# Side-chain swaps in an antibody Fv against a phage tail assembly protein

The target is a phage tail assembly protein from Pseudomonadaceae.

Target sequence: MTEHSSKRWEGLSITGELQMGVYYSGLRHKTFTLRVPVAGDLVAAQELHPGAPFQMIMLEVYRRQLLSLGEIPTEAITTELLLGDLTESDLAIIADADAELEKKLAPPSAATPTGDESNTPSSATATG

Starting Fv, numbered sequentially along each chain: VH: QVQLVQSGAEVKKPGSSVKVSCKASGYTSLFDADSWVRQAPGQGLEYLGYILPFFGNTNYNDKFKGRVTITADKSTSTAYMELSSLRSEDTAVYYCARGRFDYGQNPIAVWGQGTMVTVSS VL: DVVMTQSPLSLPVTLGQPASISCRSSQSLQRSESNTLLYWFQQRPGQSPRRLIYKASKRDSGVPDRFSGSGSGTDFTLKISRVEAEDVGVYYCMQSLQDPFTFGQGTKLEIK

In silico complex, binder last:
């Protein structure tokens, strides 16, 4: 990861720890840093895996978001490596980290304090 | 937190179609998913299906096979649910709901206000 | 389809007392130790449903801490430690392990 890439994602990433981790060069690597996804990630994933199941596209997006995974060289963090070693629990951990990052970066959403619950029955159908 | 605002109540005749809209305040993730759930008067909740607007995937409850179509317009952050060949038993409140569909699964986190669809002669 | 069975279907409770609602699934909802695909919703009279609990035990933002979820595998519980008047409504569990997502029948909580 270049110095410029590090700065680009400053404050736009989150760290986490896998349960099983990924085996590489004699070690299991568990600690990861995940950046926010951008539109280019989805486009690139779809172009790389045309017609692939949604789960493959999603994994490729996560692979692109991984700034680091233990001490594995960035160029060695490939979809093939991840497919070979990530458990369903580890995939869920990555997904939870992405969701948590998105939540932390979202604008404070208290968009209305309580107004929607008092919103008129004309928009809600509770009285039916 | 995202807000979901649905189109107004509708009264329809049997055999016709209804299209309910659900406008979101925006998308926050590539994994955003818009689901549709209905509730007949005095009854429980029944799942219709979902769309992943950015991935293009849809899934429908087989109970409604061929009658439900869910679409999204990403430019307006709006999802649509169309139910065709309406019957009186389709009378219900129709809800949209926003969640997140990835390996972690966090579906149906926020609900729209509901849209009453009444099907009667 | 995964069948979700709630009990009781009707739950009268005295203000300030605890309430407990059970939900049982026809198959395990445990995808991993930390990822259980079970959710709880509250629907107050005349309102849209509101999610209270996700992944069996995690409370949504803004949900009072008197609500808690527990359980694993096929057996889950929603507890309200001290019922308040605003807790009147119908409570639903839901699974997201398999399409279609399915809900329990609902438990109507009333103040007696």
């Amino acid at each position: 990861m270049t110095e410029h890439s590090s700065k680009r994602w400053e404050g736009l990433s989150i760290t986490g720890e896998l349960q099983m981790g990924v085996y590489y060069s004699g070690l299991r690597h568990k600690t990861f840093t995940l950046r926010v996804p951008v539109a280019g990630d989805l486009v690139a994933a779809q172009e790389l895996h045309p017609g692939a199941p949604f789960q493959m596209i999603m994994l490729e997006v996560y692979r692109r978001q991984l700034l680091s995974l233990g001490e594995i060289p960035t160029e060695a963090i490939t979809t093939e490596l991840l497919l070979g070693d990530l458990t369903e629990s580890d995939l869920a951990i990555i997904a939870d980290a992405d969701a948590e990052l998105e939540k932390k970066l979202a604008p404070p959403s208290a968009a209305t304090p309580t107004g929607d619950e008092s919103n008129t029955p004309s928009s809600a159908t509770a009285t039916g | 937190q995202v807000q979901l605002v649905q189109s107004g109540a509708e009264v329809k005749k049997p055999g016709s179609s209804v299209k309910v809209s659900c406008k979101a305040s925006g998308y926050t993730s590539l994994f955003d998913a818009d689901s549709w759930v209905r509730q007949a008067p005095g009854q429980g909740l029944e799942y219709l299906g979902y769309i992943l607007p950015f991935f293009g995937n849809t899934n429908y409850n087989d109970k409604f096979k061929g009658r439900v179509t869910i679409t999204a317009d990403k430019s307006t952050s709006t999802a649509y649910m169309e139910l065709s060949s309406l019957r009186s038993e389709d009378t219900a409140v129709y809800y949209c709901a926003r969640g997140r569909f990835d390996y972690g699964q966090n579906p149906i986190a926020v609900w729209g206000q509901g849209t009453m669809v009444t099907v009667s002669s | 389809d995964v069948v979700m069975t709630q009990s009781p279907l009707s739950l009268p409770v005295t203000l300030g007392q605890p309430a407990s609602i059970s939900c049982r699934s026809s198959q395990s909802l445990q995808r991993s130790e930390s990822n259980t695909l079970l959710y709880w919703f509250q629907q107050r009279p005349g309102q849209s449903p509101r999610r209270l609990i996700y992944k069996a035990s995690k409370r949504d933002s803004g949900v009072p801490d008197r609500f808690s979820g527990s359980g694993s595998g096929t057996d889950f519980t929603l507890k309200i430690s001290r019922v308040e008047a605003e807790d009147v409504g119908v409570y639903y569990c839901m699974q997201s392990l398999q399409d279609p997502f399915t809900f329990g029948q609902g438990t109507k909580l009333e103040i007696k």

All structures and binding outcomes here are computed predictions, not measurements.

## 1. VH N57L

Carrying VH N57L, the Fv is probably a weaker binder than the starting design, our template. VH Asn57 rests against target Phe54, and leucine might seem a natural partner for that ring. However, the candidate cannot be placed reliably on the target, so contacts do not explain the loss. The template stays.

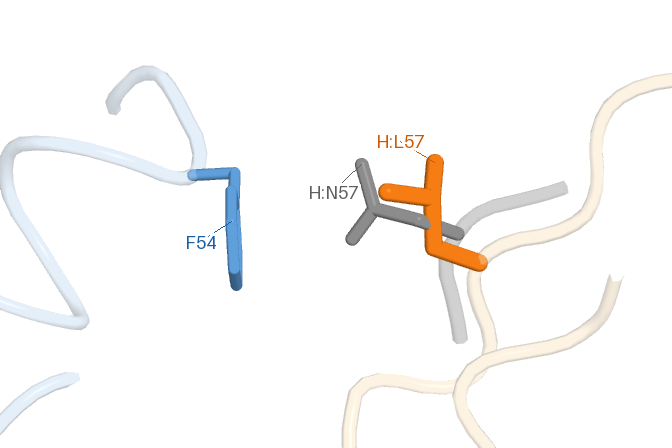
VH N57L beside target Phe54, with the old side chain gray, the new one orange and the target blue. The close-ups each come from a single predicted structure, whose polar contacts are dashed; the description keeps to bonds found in a majority of the models.

## 2. VH S29I, F31N and R100H

The predicted outcome of VH S29I, F31N and R100H is a large loss of binding. In the template, VH Ser29 only grazes target Glu102, while VH Phe31 lies against target Met58 and Tyr62. VH Arg100 touches target Ala99 and forms salt bridges with target Asp98 and Glu102.

The new contacts are uncertain. Asparagine gives up an aromatic surface, and histidine is shorter than arginine and mostly neutral, so either could be costly. No swap is kept.

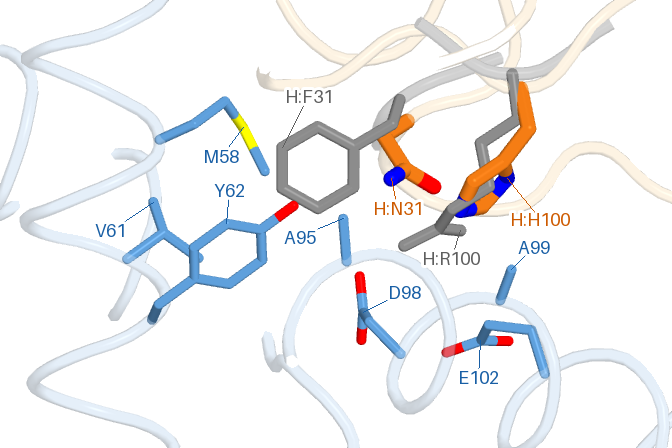
VH R100H and F31N, with target residues including Met58, Tyr62, Asp98 and Glu102.

## 3. VH R100N, Y103T and G104R

Relative to the template, VH R100N, Y103T and G104R are expected to weaken the association greatly. VH Tyr103 nestles among target Gln55, Met58, Tyr62 and Leu91 and hydrogen-bonds to the Gln55 backbone. VH Gly104 skims target Ala92, Ala95 and Asp96.

No dependable arrangement emerges, and there are several suspects. Asparagine cannot form the salt bridges of VH Arg100, threonine cannot fill a tyrosine's space, and arginine may crowd the glycine site. The template is unchanged.

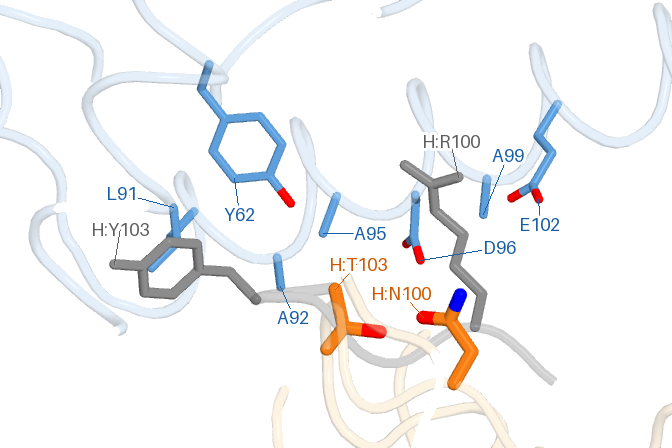
VH Y103T and R100N, with target residues including Tyr62, Leu91, Ala95 and Glu102.

## 4. VH R100H and Y103A

With VH R100H and Y103A, the Fv probably binds far more weakly than the template. Its position on the target is unresolved, but the swaps remove both the arginine that pairs with target Asp98 and Glu102 and the ring that meets target Met58 and Leu91. We cannot apportion the loss between them, and neither goes forward.

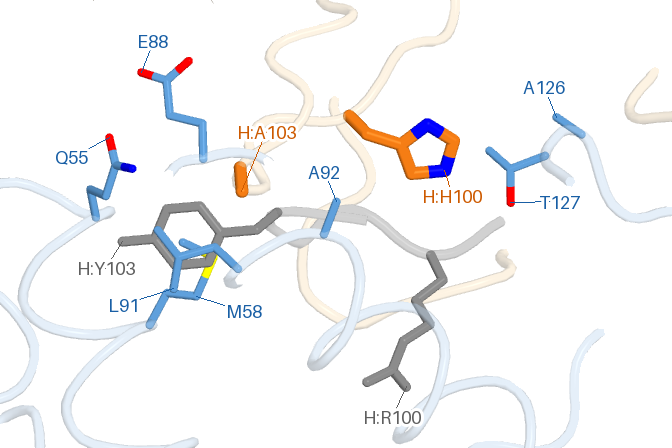
VH Y103A and R100H, with target residues including Gln55, Met58, Glu88 and Leu91.

## 5. VH T28R and R100N

The computed outcome of VH T28R and R100N is a large loss of binding. VH Thr28 hydrogen-bonds to target Glu102, also a partner of VH Arg100, so this candidate effectively relocates a positive charge near the same acidic patch.

It yields no trustworthy complex and is dropped. The result suggests that an arginine nearby cannot simply stand in for one at VH 100, although losing the threonine may also matter.

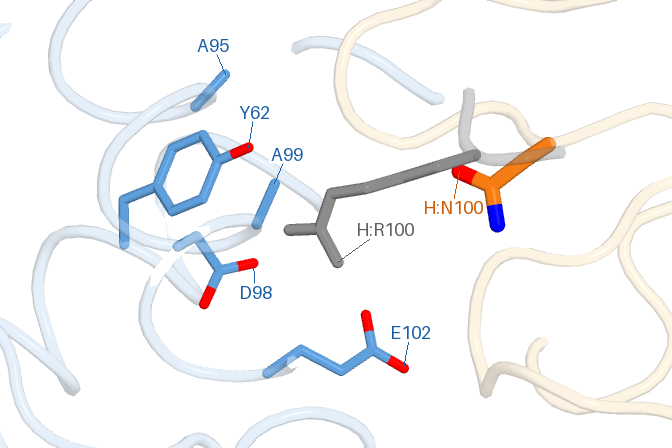
VH R100N with target Tyr62, Ala95, Asp98, Ala99 and Glu102.

## 6. VH N57V and Y103F, VL R31F

Compared with the template, VH N57V and Y103F with VL R31F are predicted to weaken the association. Beforehand, VH Asn57 touches target Phe54, and VL Arg31 brushes target Glu88 and Ala92.

Phenylalanine keeps the ring at VH 103 but lacks the hydroxyl, presumably forfeiting the hydrogen bond to the target Gln55 backbone. With simultaneous swaps and an uncertain placement, that is only one possible cause. We keep the template.

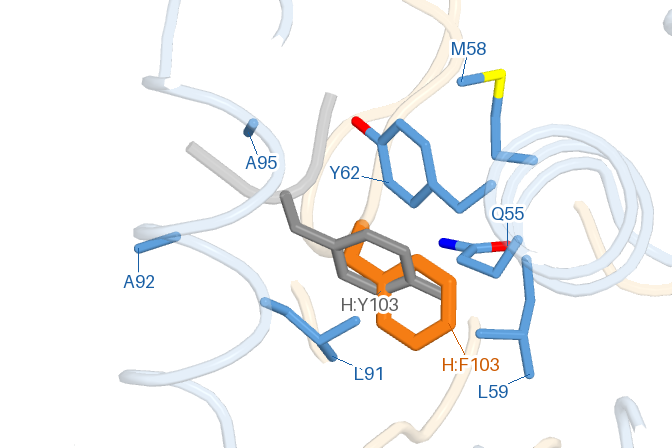
VH Y103F, with target residues including Gln55, Met58, Tyr62 and Leu91.

## 7. VH F55I, D102N and N106T

Carrying VH F55I, D102N and N106T, the Fv is probably a much weaker binder than the template. VH Phe55 covers a hydrophobic patch formed by target Leu42, Phe54, Ile57 and Met58. VH Asp102 hydrogen-bonds to target Tyr62 and touches target Ala95, while VH Asn106 has no lasting contact.

Isoleucine may cover the patch poorly, though the new geometry is too uncertain to tell. All three swaps are set aside.

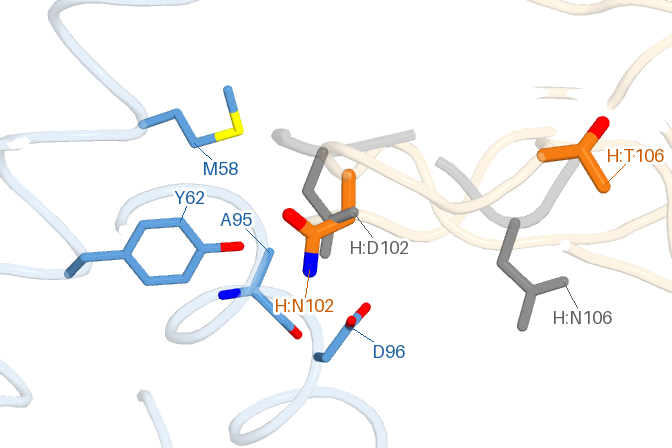
VH D102N and N106T laid onto the template's pose, with target Met58, Tyr62, Ala95 and Asp96.

## 8. VH L52M and F55L

The expected result of VH L52M and F55L is a loss of binding. Both original residues lean on target Phe54, and both replacements remain hydrophobic, yet the candidate finds no convincing fit. A reasonable inference is that shape matters at this patch as well as hydrophobicity. The starting design remains the template.

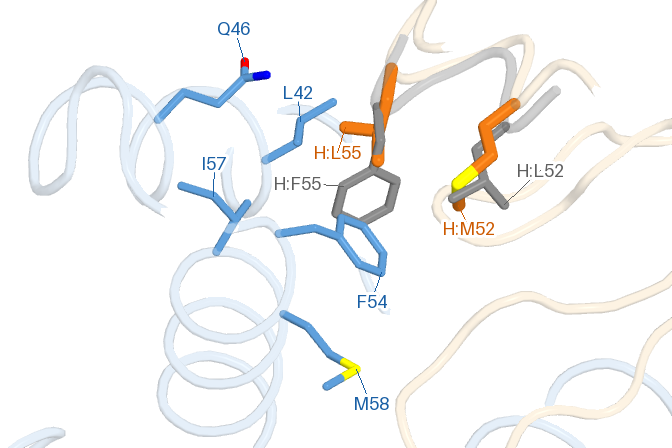
VH F55L and L52M with target Leu42, Gln46, Phe54, Ile57 and Met58.

## 9. VH F31W, D32Y and N106T

Relative to the template, VH F31W, D32Y and N106T strengthen the predicted association. VH Trp31 retains the contacts with target Met58 and Tyr62, reaches target Val61 and adds a hydrogen bond to that same tyrosine. VH Asp32 holds a negative charge near target Glu102, whereas VH Tyr32 offers it a hydrogen bond. VH Thr106, like the asparagine, makes no steady contact.

Nearby, target Glu102 loses its hydrogen bond to VH Thr28 but gains contact with VH Tyr27, and VH Asp102 meets target Met58. The larger ring and the relief of repulsion plausibly both help, though neither is tested alone. This candidate becomes the template.

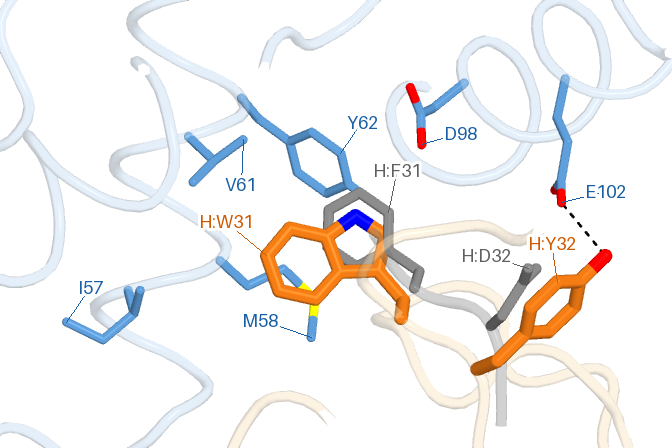
VH F31W and D32Y, with target residues including Met58, Val61, Tyr62 and Glu102.

## 10. VH G104M, VL S32N

With VH G104M and VL S32N, the Fv is probably a weaker binder than the new template. The methionine presses on target Ala95, which glycine only skims. VL Ser32 hydrogen-bonds to target Ser89, while its replacement merely brushes target Glu88.

The Fv also shifts. VH Tyr103 loses its hydrogen bond to target Gln55 and its contact with target Tyr62, and VL Arg31 no longer rests on target Glu88. Added bulk may be displacing better interactions. Neither swap is kept.

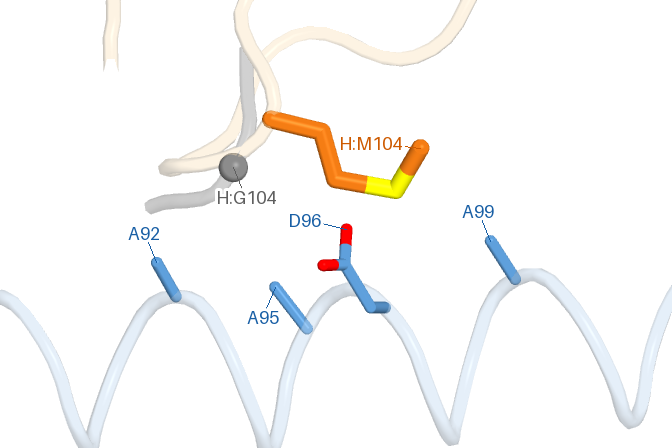
VH G104M with target Ala92, Ala95, Asp96 and Ala99.

## 11. VL S32N

The predicted outcome of VL S32N alone is no real change in binding. The hydrogen bond to target Ser89 gives way to contact with target Glu88, and VH Leu30 leaves target Leu42 as the Fv moves. This points to VH G104M as the likelier cause of the previous loss. The template retains serine.

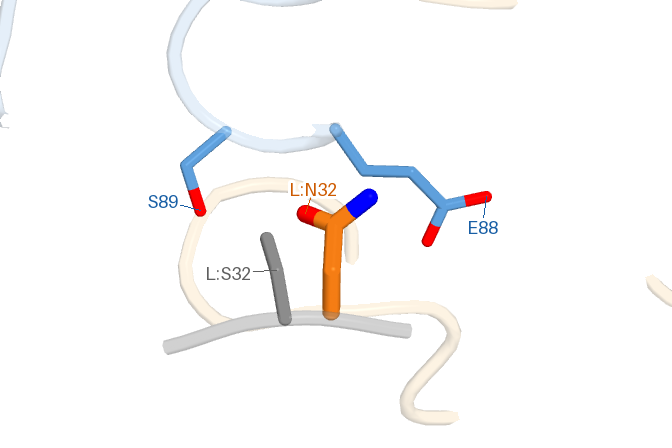
VL S32N with target Glu88 and Ser89.

## 12. VH D102K

Against the template, VH D102K is expected to weaken the association sharply. VH Asp102 sits near target Asp98, so reversing its charge looks attractive. But the aspartate also hydrogen-bonds to target Tyr62 and fits against target Met58 and Ala95.

The lysine candidate has no well-defined binding mode and is dropped. A short hydrogen-bond acceptor may suit this site better than a long cation, despite the neighbouring charge.

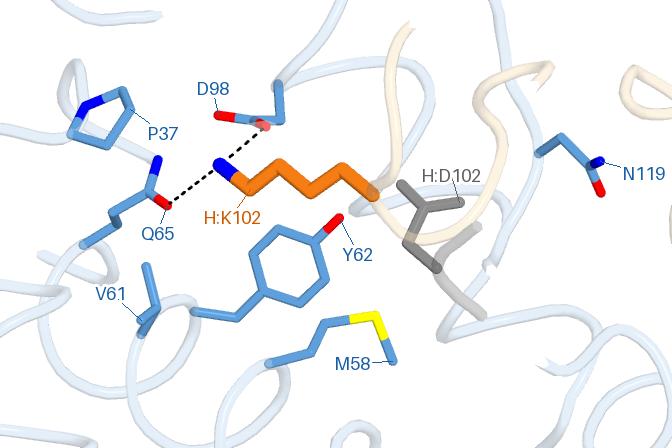
VH D102K, with target residues including Met58, Val61, Tyr62 and Asp98.

## 13. VH F101L, VL S34I

Carrying VH F101L and VL S34I, the Fv is probably a stronger binder than the template. VL Ser34 hardly reaches target Ser89, but isoleucine settles against target Ser89, Ala92 and Ile93, a partly nonpolar helical surface. VH 101 stays marginal: phenylalanine grazes target Phe54 and Met58, leucine only the former.

As the Fv adjusts, VH Tyr103 gains target Leu59 and VH Asp102 loses target Met58. The isoleucine contacts offer a plausible explanation, but the swaps are not separated. Both enter the template.

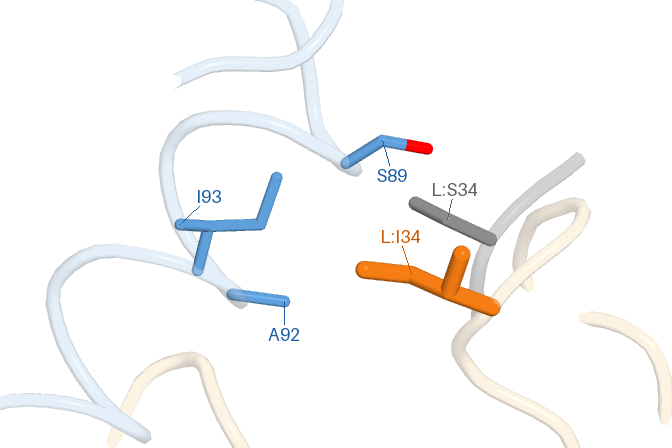
VL S34I with target Ser89, Ala92 and Ile93.

## 14. VH F55I and D102N

The modelled outcome of VH F55I and D102N is a loss of binding. VH Phe55 spans target Leu42, Phe54 and Ile57, of which isoleucine keeps only Phe54. VH Asn102 preserves the hydrogen bond to target Tyr62, trades target Ala95 for Met58, and removes the like charge near target Asp98.

In the shifted complex, VH Asn57 meets target Phe54 and VL Ser32 rests on target Ser89. However, VH Trp31 loses target Phe54, and VH Tyr103 loses its packing with target Leu59 and Tyr62. Reduced aromatic contact may outweigh any electrostatic relief. The template stands.

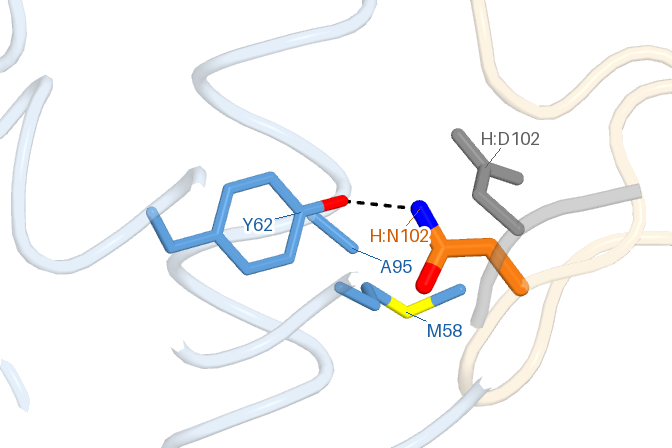
VH D102N with target Met58, Tyr62 and Ala95.

## 15. VH L30F

Relative to the template, VH L30F is predicted to strengthen the association. Leucine touches target Leu42. Phenylalanine keeps that contact and, with some repositioning of the Fv, extends to target Val61. The gain belongs to this single swap, probably because the ring covers more hydrophobic surface. It joins the template.

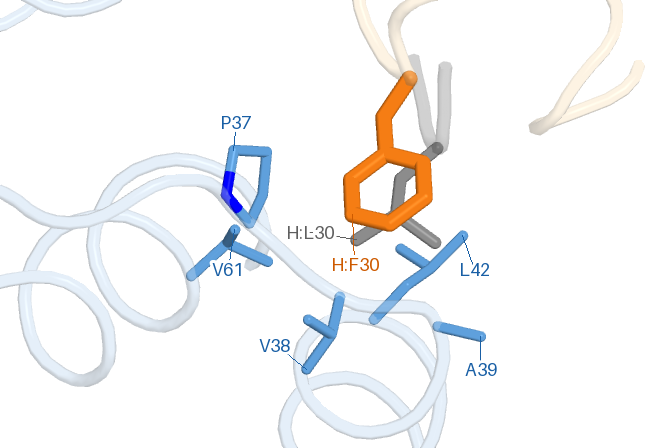
VH L30F with target Pro37, Val38, Ala39, Leu42 and Val61.

## 16. VH R100Y

Carrying VH R100Y, the Fv is probably a far weaker binder than the template. Here VH Arg100 hydrogen-bonds to target Tyr62 as well as pairing with target Asp98 and Glu102. Neutral tyrosine cannot supply those salt bridges, and no reliable complex is found.

This swap isolates the arginine's importance and suggests that its removal contributes to the losses in candidates 2 through 5. Arginine stays.

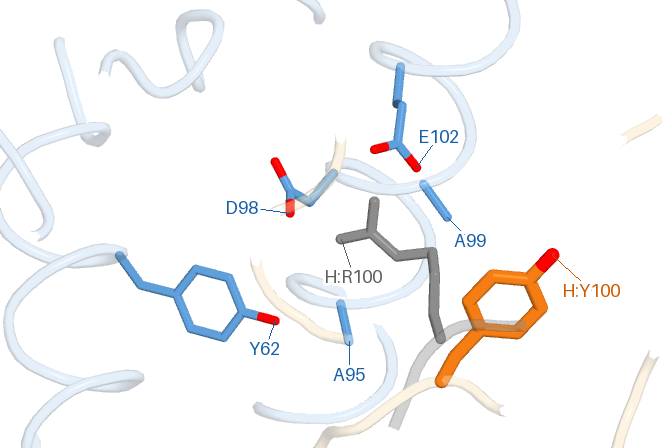
VH R100Y with target Tyr62, Ala95, Asp98, Ala99 and Glu102.

## What this target wants from a binder

The best design is candidate 15, carrying VH L30F, F31W, D32Y, F101L and N106T with VL S34I. It is predicted to bind far better than the start, and confidence in its modelled interface is moderate.

Final Fv: VH: QVQLVQSGAEVKKPGSSVKVSCKASGYTSFWYADSWVRQAPGQGLEYLGYILPFFGNTNYNDKFKGRVTITADKSTSTAYMELSSLRSEDTAVYYCARGRLDYGQTPIAVWGQGTMVTVSS VL: DVVMTQSPLSLPVTLGQPASISCRSSQSLQRSEINTLLYWFQQRPGQSPRRLIYKASKRDSGVPDRFSGSGSGTDFTLKISRVEAEDVGVYYCMQSLQDPFTFGQGTKLEIK

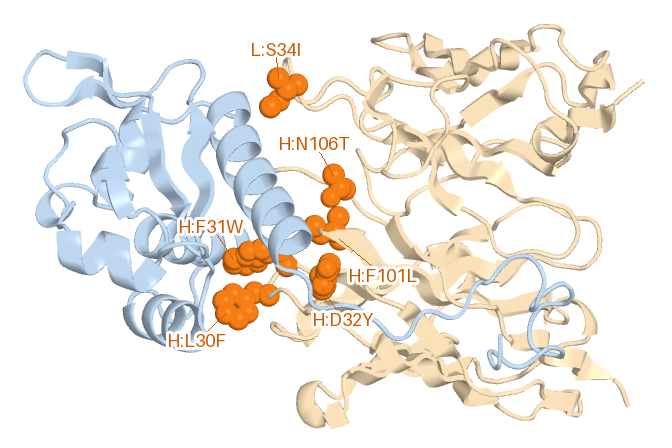
The final complex, with the target pale blue, the binder pale orange and side chains that differ from the start as orange spheres.

The predictions favor aromatic side chains over the target's hydrophobic surface around Leu42, Phe54, Met58, Val61 and Tyr62, supplied by VH Phe30, Trp31, Phe55 and Tyr103. They also favor a design with nonpolar VL Ile34 against target Ala92 and Ile93.

The target's acidic residues are best met by positive charges or hydrogen-bond donors, most clearly VH Arg100 at target Asp98 and Glu102. VH Tyr32 also bonds to target Glu102, while VL Arg31 and Lys55 pair with target Glu88 and Asp96, respectively. VH 102 appears to need a short acceptor for target Tyr62.

On the single-swap evidence, the predictions argue against giving up VH Arg100 or placing lysine at VH 102. Less directly, they discourage adding bulk at VH 104, putting aliphatic residues at VH 55 or 57, and stripping the ring or hydroxyl from VH Tyr103.